# Side-chain recognition between a minibinder and a DUF4180 domain-containing protein

A phenylalanine on a helix of the target, a DUF4180 domain-containing protein, gave the binding site its aromatic centre. Leucine and isoleucine side chains extended this nonpolar patch, and serines and charged residues bordered it.

Target sequence: MKIEKVEAAGGNIAIVSSNEILIEDVQSALDLMATVQYEADCDRIIINKSLISERFFDLKTRLAGEILQKFINYRKKLAIVGDFSVYSSQSLKDFIYESNKGNAIFFLPSEEQAIEKLSI

Starting minibinder, 71 residues: MRDELLRRFREAEASGSRVIGWLIFFQLEESEELDDPLVAEVVSIFRRAREAGVEDPKEAAREAIAYLESQ

This is the structural model for those sequences.
């Protein structure tokens, strides 16, 4: 796993990259948050959706809820970057819409937008 | 089911999270458990809030918790 730090309002934002899936269950999400905190001292994380298990985006698995609850509990912010138009679930689309109106979890098309949104 | 839903909504409320409250609702909407009367009522609470234009699901989550506790 590689961590790139980007300077922004309120400190640094961590952009994570890897050749492997980084988030596939609650434990891997906890490990990611801990590693970013230890190595980069960042509370705001940008990750490409390709590094997240597709089970996350299948609402019937309930995986997104368990994982995102941990981000909230640890006061972390997360921006997931990618093309979300590939998903047909209306409930997932509606969730993404509601999530993007908040201040903690974002689903955005580019790193530039993710940096901008997390900097507010 | 009742106990698991109650755990999830209580955790979301304790953390003050609007995003998790909506997420639990949207997950239930897609679940095979919509035939369960408990799930159906919880979904109805959130649908009414959403139709009323409520942005923060905090009160819907509290109503769901109260309903589930009464069951």
């Amino acid at each position: 796993m590689k961590i790139e730090k980007v300077e922004a309002a309120g400190g640094n934002i961590a952009i994570v990259s890897s050749n492997e899936i980084l988030i596939e269950d609650v434990q891997s999400a906890l490990d990611l948050m801990a590693t970013v905190q230890y190595e980069a001292d960042c509370d705001r994380i940008i990750i490409n959706k390709s590094l997240i298990s597709e089970r996350f985006f299948d609402l019937k698995t309930r995986l997104a809820g368990e994982i995102l609850q941990k981000f909230i509990n640890y006061r972390k912010k997360l921006a997931i970057v990618g093309d979300f138009s590939v998903y047909s679930s209306q409930s997932l689309k509606d969730f993404i819409y509601e999530s993007n109106k908040g201040n903690a979890i974002f689903f955005l098309p580019s790193e530039e937008q993710a940096i901008e949104k997390l900097s507010i | 089911m009742r106990d698991e839903l109650l755990r999830r909504f209580r955790e979301a409320e304790a953390s003050g999270s609007r995003v998790i409250g909506w997420l639990i609702f949207f997950q239930l909407e897609e679940s095979e458990e919509l035939d369960d009367p408990l799930v159906a009522e919880v979904v109805s609470i959130f649908r009414r809030a959403r139709e009323a234009g409520v942005e923060d699901p905090k009160e819907a989550a509290r109503e769901a918790i109260a309903y589930l506790e009464s069951q």

Every structure and outcome described here was computed, and none was confirmed by experiment.

The binder's second helix lay across the site, placing Val19, Leu23 and Phe26 against target Phe95. Its first helix met target Arg62, Gln69 and Asn73. Each design was made from, and compared with, the best so far, called the incumbent.

Design 1. With p.Glu11Leu, predicted binding came out about equal to that of the starting design, which remained the incumbent. Glu11, in the binder's first helix, had rested on target Gln69 and hydrogen-bonded to Asn73. Leucine only grazed Gln69, and the bond from binder Ser15 to that residue also disappeared. These polar contacts apparently contributed little.

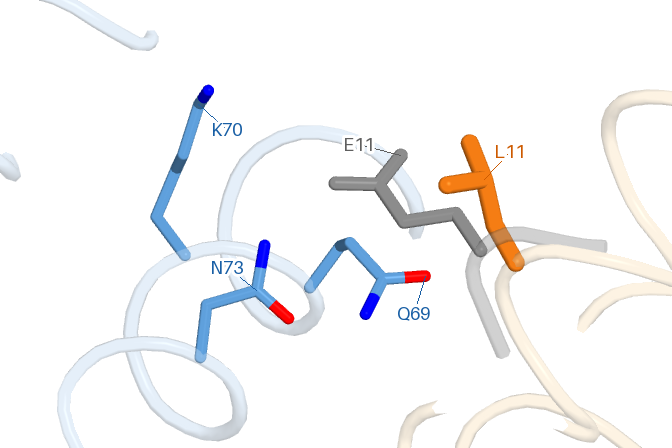
The change p.Glu11Leu near target Gln69 and Asn73, with the old side chain in gray, the new in orange and target residues in blue. Each close-up shows one of several predicted models, with close polar atoms joined by dashes; the text follows the consensus of the predictions, so the two can differ.

Design 2. The change p.Trp22Tyr was predicted to make the binder hold the target less well, and was dropped. Both rings lay against target Glu98 from the second helix. Binder Glu55 gained a salt bridge to target Lys101, while binder Ser15 lost its bond to target Gln69. The broader indole may have covered Glu98 more effectively.

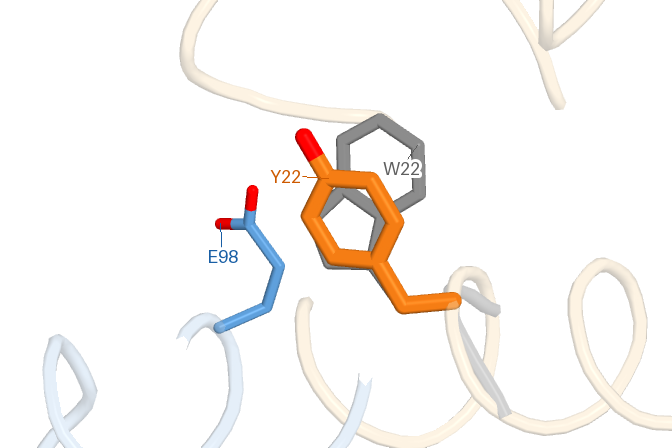
The change p.Trp22Tyr beside target Glu98.

Design 3. In silico, the p.Val19Glu variant's affinity improved over the incumbent's, and the change was carried forward. Valine had touched target Ile72, Phe95 and Ser99. Glutamate kept the Ser99 contact and hydrogen-bonded to the backbone of Asn103 and Ala104 in a target loop, while binder Glu55 paired with target Lys101. Loops often leave backbone NH groups available to a carboxylate, which probably repaid the lost nonpolar contact.

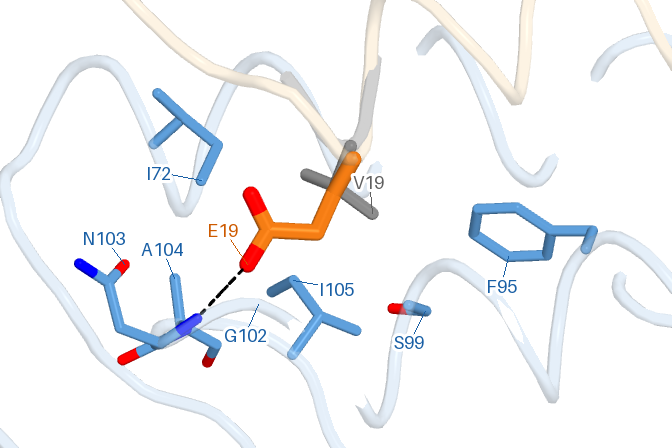
The change p.Val19Glu among target Ile72, Phe95, Ser99, Asn103 and Ala104.

Design 4. With p.Glu19Asp, modelled binding came out weaker than for the incumbent, so glutamate stayed. Aspartate lost the bonds to the backbone of target Asn103 and Ala104 and made only glancing contacts nearby. It carries the same charge on a chain one methylene shorter, suggesting that charge was insufficient without reach.

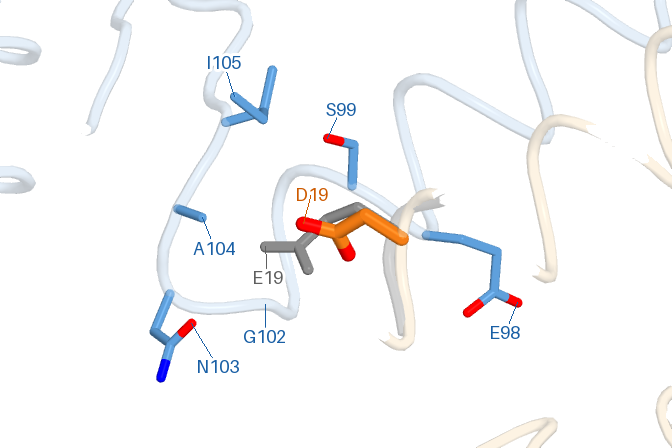
The change p.Glu19Asp near target Ser99, Asn103 and Ala104.

Design 5. The change p.Arg18Leu made no appreciable difference to predicted binding and was not retained. Arginine, in the second helix, had formed a salt bridge with target Glu98 but also stood near the positive Lys101. Leucine kept only the contact with target Gly102. Losing an attraction and a repulsion together may have evened out, although several other contacts shifted too.

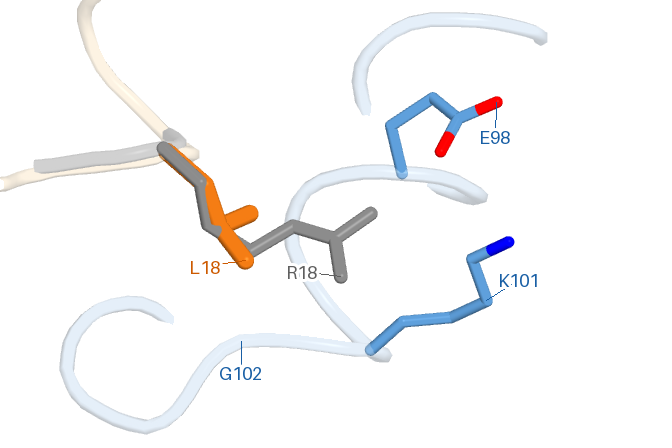
The change p.Arg18Leu with target Glu98, Lys101 and Gly102.

Design 6. In silico, the affinity of the variant combining p.Glu29Leu and p.Ala61Val rose above the incumbent's, and both changes were kept. Glu29, in the second helix, had hydrogen-bonded to target Ser91. Leucine merely brushed that serine, which now bonded to binder Glu30. Position 61, in the fourth helix, had no lasting target contact in either form. The exchange of partners or a steadier fold may have helped, but neither change was tested alone.

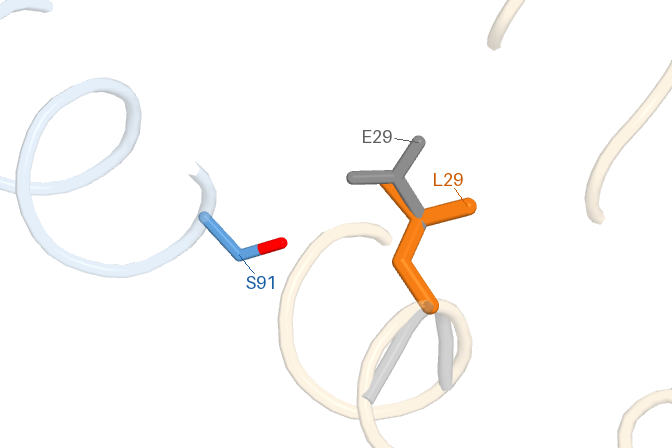
The change p.Glu29Leu beside target Ser91.

Design 7. With p.Glu19His, computed binding was weaker than for the incumbent, which stood. Glutamate had lain against target Ser99 and Ile105 while bonding to the loop backbone, whereas histidine only skimmed target Glu98. A rigid, largely neutral ring seemed a poor substitute for a carboxylate on a flexible chain.

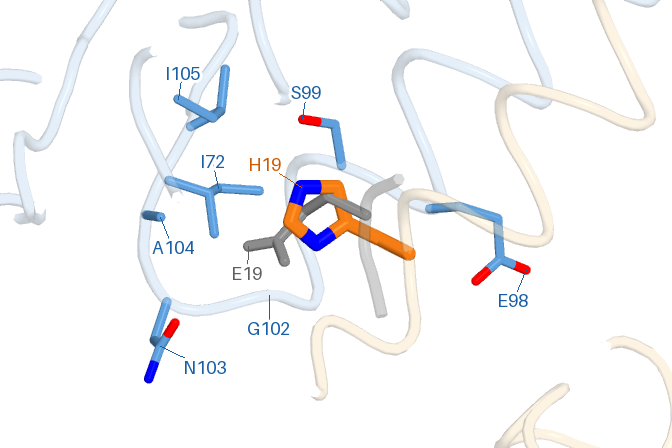
The change p.Glu19His near target Glu98, Ser99, Asn103, Ala104 and Ile105.

Design 8. The change p.Gln27Arg left predicted binding much as it was and was not adopted. From the second helix, both side chains leaned on target Leu59 and Arg62. The new arginine put a positive charge near Arg62, but binder Arg8 was no longer close to it, so one repulsion may simply have replaced another.

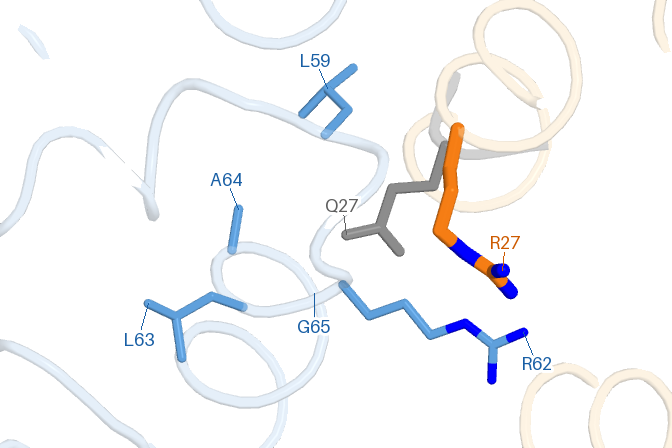
The change p.Gln27Arg with target Leu59 and Arg62.

Design 9. In silico, the p.Glu19Asn variant's affinity declined relative to the incumbent's, and it was set aside. Asparagine touched target Ile105 and hydrogen-bonded to Ser99, but gave up the backbone bonds to Asn103 and Ala104. The short, neutral amide had found a partner, though apparently a less valuable one.

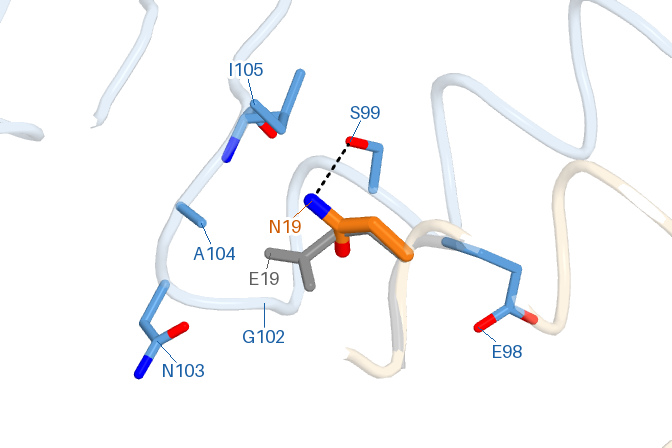
The change p.Glu19Asn near target Ser99, Asn103, Ala104 and Ile105.

Design 10. Together, p.Gln27Ile and p.Glu30Arg were predicted to make binding far worse, and neither was kept. In the incumbent, Gln27 had met target Leu59 and Arg62, while Glu30, a helical turn further on, had hydrogen-bonded to target Ser89 and Ser91. The variant could not be placed reliably on the target, so its contacts were unknown. Charge reversal beside the serines was a plausible cause, but could not be separated from the effect of isoleucine.

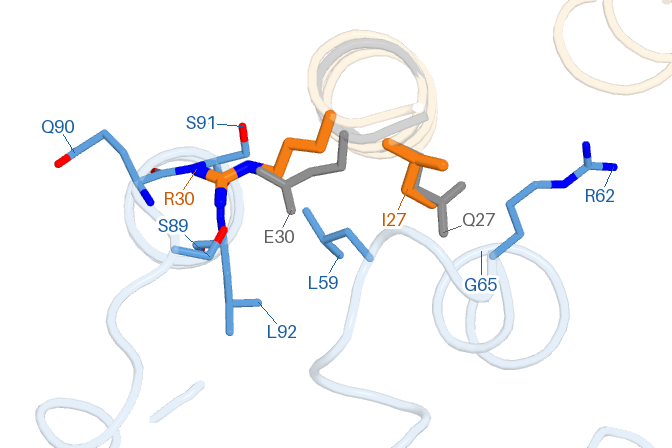
The changes p.Gln27Ile and p.Glu30Arg, laid onto the earlier design's pose, near target Leu59, Arg62, Ser89 and Ser91.

Design 11. With p.Trp22Asn, predicted binding came out weaker than for the incumbent, and tryptophan stayed. Asparagine still touched target Glu98, but binder Arg50 lost its salt bridge to target Asp94. As with tyrosine, a smaller side chain had fared worse, consistent with a benefit from the large indole surface.

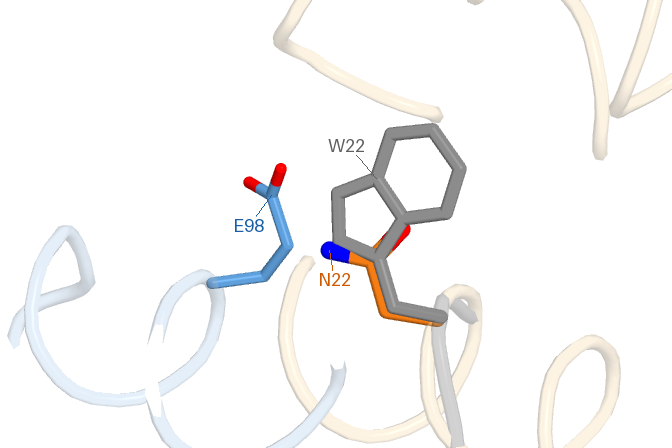
The change p.Trp22Asn beside target Glu98.

Design 12. The change p.Glu33Leu had little effect on modelled binding and was not carried forward. Either residue at this binder loop position only grazed target Arg62. Binder Glu30 gained contact with target Lys60, and binder Gln27 lost contact with Arg62. So marginal a position probably had little to lose.

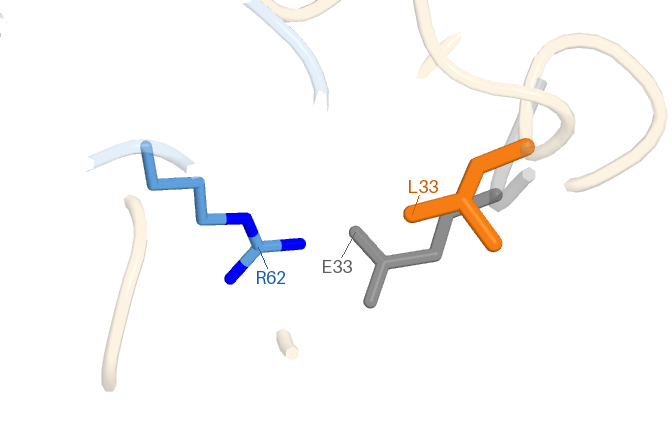
The change p.Glu33Leu beside target Arg62.

Design 13. In silico, the p.Arg50Tyr variant's affinity was on par with that of the incumbent, which kept its place. From the third helix, arginine had formed salt bridges with target Asp94 and Glu98. Tyrosine instead lay against Glu98 and hydrogen-bonded to it. Salt bridges near solvent often yield little net energy, which may explain why a neutral donor sufficed.

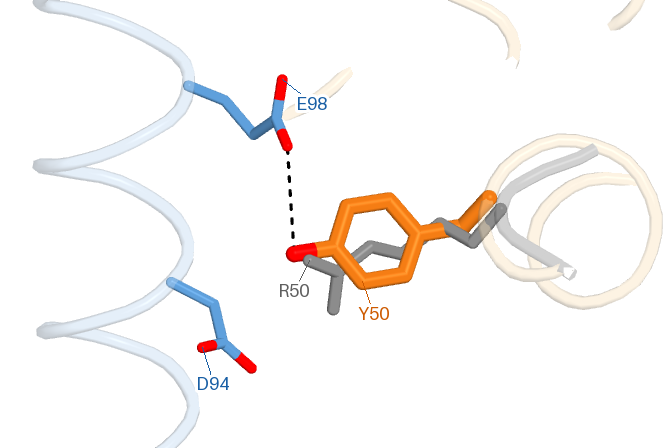
The change p.Arg50Tyr with target Asp94 and Glu98.

Design 14. With p.Gln27Tyr and p.Glu30Ser, computed binding came out far weaker than for the incumbent, and both were discarded. Tyrosine preserved the contacts with target Leu59 and Arg62. Serine scarcely reached the target and lost the hydrogen bonds to Ser89 and Ser91. The contacts pointed to position 30, though the paired changes could not establish it.

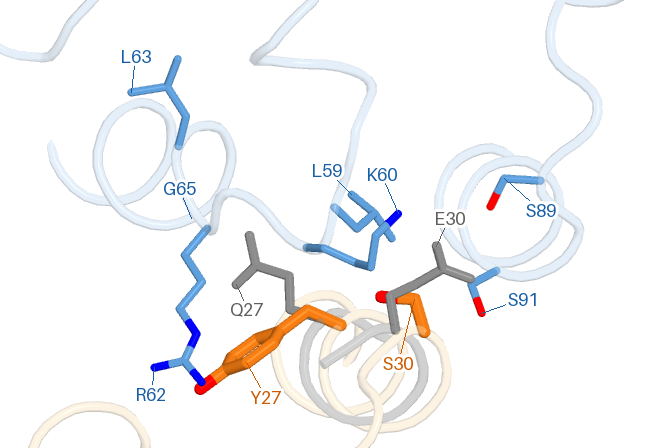
The changes p.Gln27Tyr and p.Glu30Ser near target Leu59, Arg62, Ser89 and Ser91.

Design 15. The change p.Glu30Asn was predicted to make the binder hold the target far less well, and was rejected. Asparagine touched target Lys60 but lost the packing against Leu59 and Ser91 and the bonds to Ser89 and Ser91. This design isolated position 30, suggesting that the serine hydroxyls needed glutamate's reach, its charge or both. Losing Glu30 could therefore also account for designs 10 and 14.

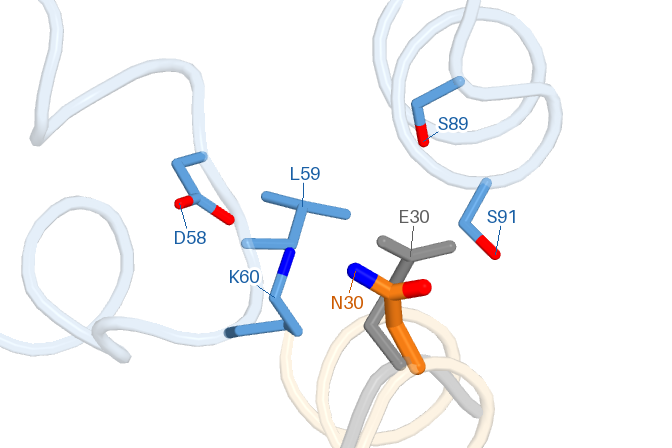
The change p.Glu30Asn near target Leu59, Lys60, Ser89 and Ser91.

Design 16. In silico, the p.Glu19Tyr variant's affinity fell below the incumbent's, and glutamate was retained. Tyrosine settled against target Ile72, Ser99 and Ile105 without bonding to the loop backbone, and binder Ile20 lost its contact with Ile72. Aromatic packing apparently could not replace the carboxylate's hydrogen bonds.

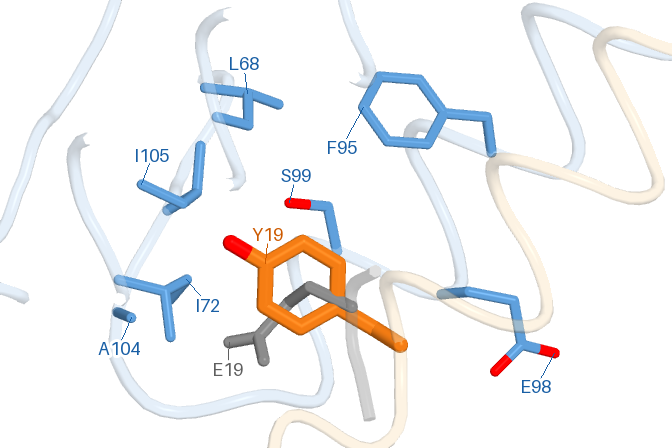
The change p.Glu19Tyr among target Ile72, Ser99 and Ile105.

Design 17. With p.Phe9Leu, predicted binding came out stronger, and this design became the incumbent. Neither residue at this first-helix position made persistent contact with the target, and no contacts changed elsewhere. The interface therefore did not explain the gain.

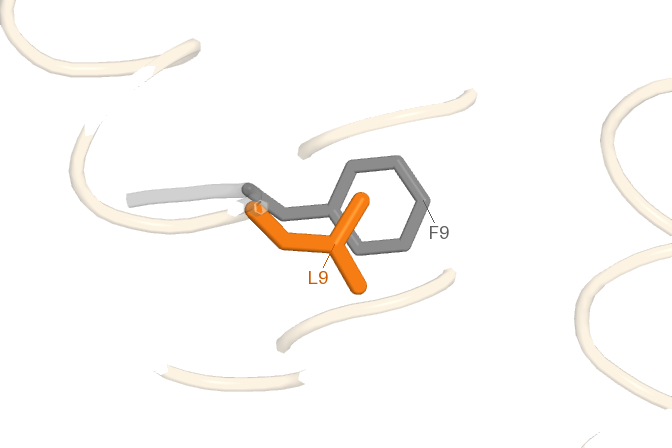
The change p.Phe9Leu, with no target residue close enough to be drawn.

Design 18. The change p.Leu23Ala was predicted to make the binder hold the target better, and was kept. Leucine had touched target Ala64, Gly65 and Phe95, whereas alanine touched only Phe95. Binder Glu19 lost contact with target Ser99 but gained Leu68, Ile72 and Gly102, and binder Ser15 and Arg18 gave up contacts with target Gln69 and Gly102, respectively. The smaller side chain may have let the second helix seat more comfortably.

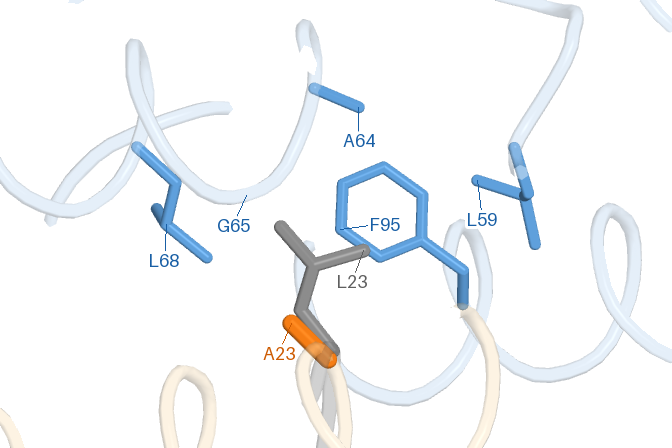
The change p.Leu23Ala among target Ala64, Gly65, Leu68 and Phe95.

Design 19. In silico, the p.Ala12Leu variant's affinity declined relative to the incumbent's, so alanine stayed. In the first helix, alanine had lightly brushed target Gln69, while leucine made no lasting target contact. So small a difference did not explain the decline.

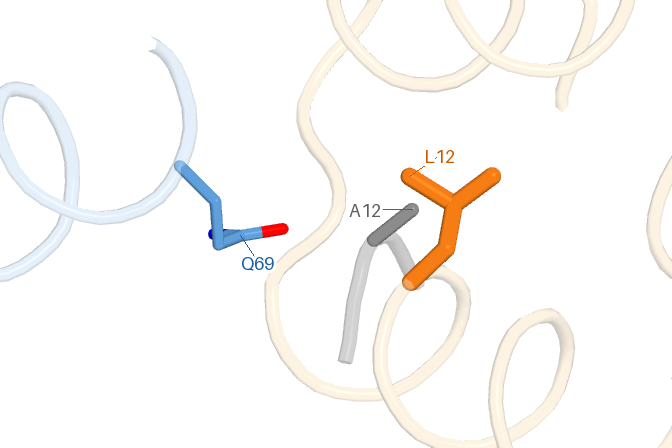
The change p.Ala12Leu near target Gln69.

The best design overall was design 18, which carried p.Phe9Leu, p.Val19Glu, p.Leu23Ala, p.Glu29Leu and p.Ala61Val. Its predicted binding was far better than that of the starting design, and its interface was modelled with confidence.

Final sequence: MRDELLRRLREAEASGSREIGWAIFFQLLESEELDDPLVAEVVSIFRRAREAGVEDPKEAVREAIAYLESQ

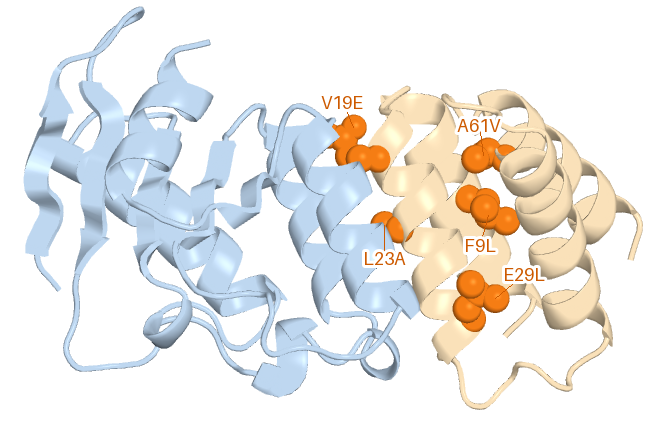
The whole final complex, with the target in pale blue, the binder in pale orange and the side chains that differ from the start as orange spheres.

For this target, the predictions favored a helix held by a glutamate near each end. Binder Glu19 reached the target backbone around Asn103 and outperformed valine, aspartate, asparagine, histidine and tyrosine. Binder Glu30 engaged target Ser89 and Ser91, and every design lacking it fared far worse. Between them, the predictions preferred alanine to leucine at position 23, facing target Phe95, and tryptophan to smaller residues at position 22, over target Glu98. Binder Ile20 and Phe26 supplied nonpolar packing around target Ile72 and Phe95, respectively, although neither was varied.

Binder positions 11, 18, 27, 33 and 50 each tolerated the one replacement tried alone there. Leu9 was favored for no evident reason, and Leu29 and Val61 were supported only as a pair. The predictions argued against shortening or neutralizing either anchoring glutamate, shrinking Trp22, or placing leucine at position 12 or 23.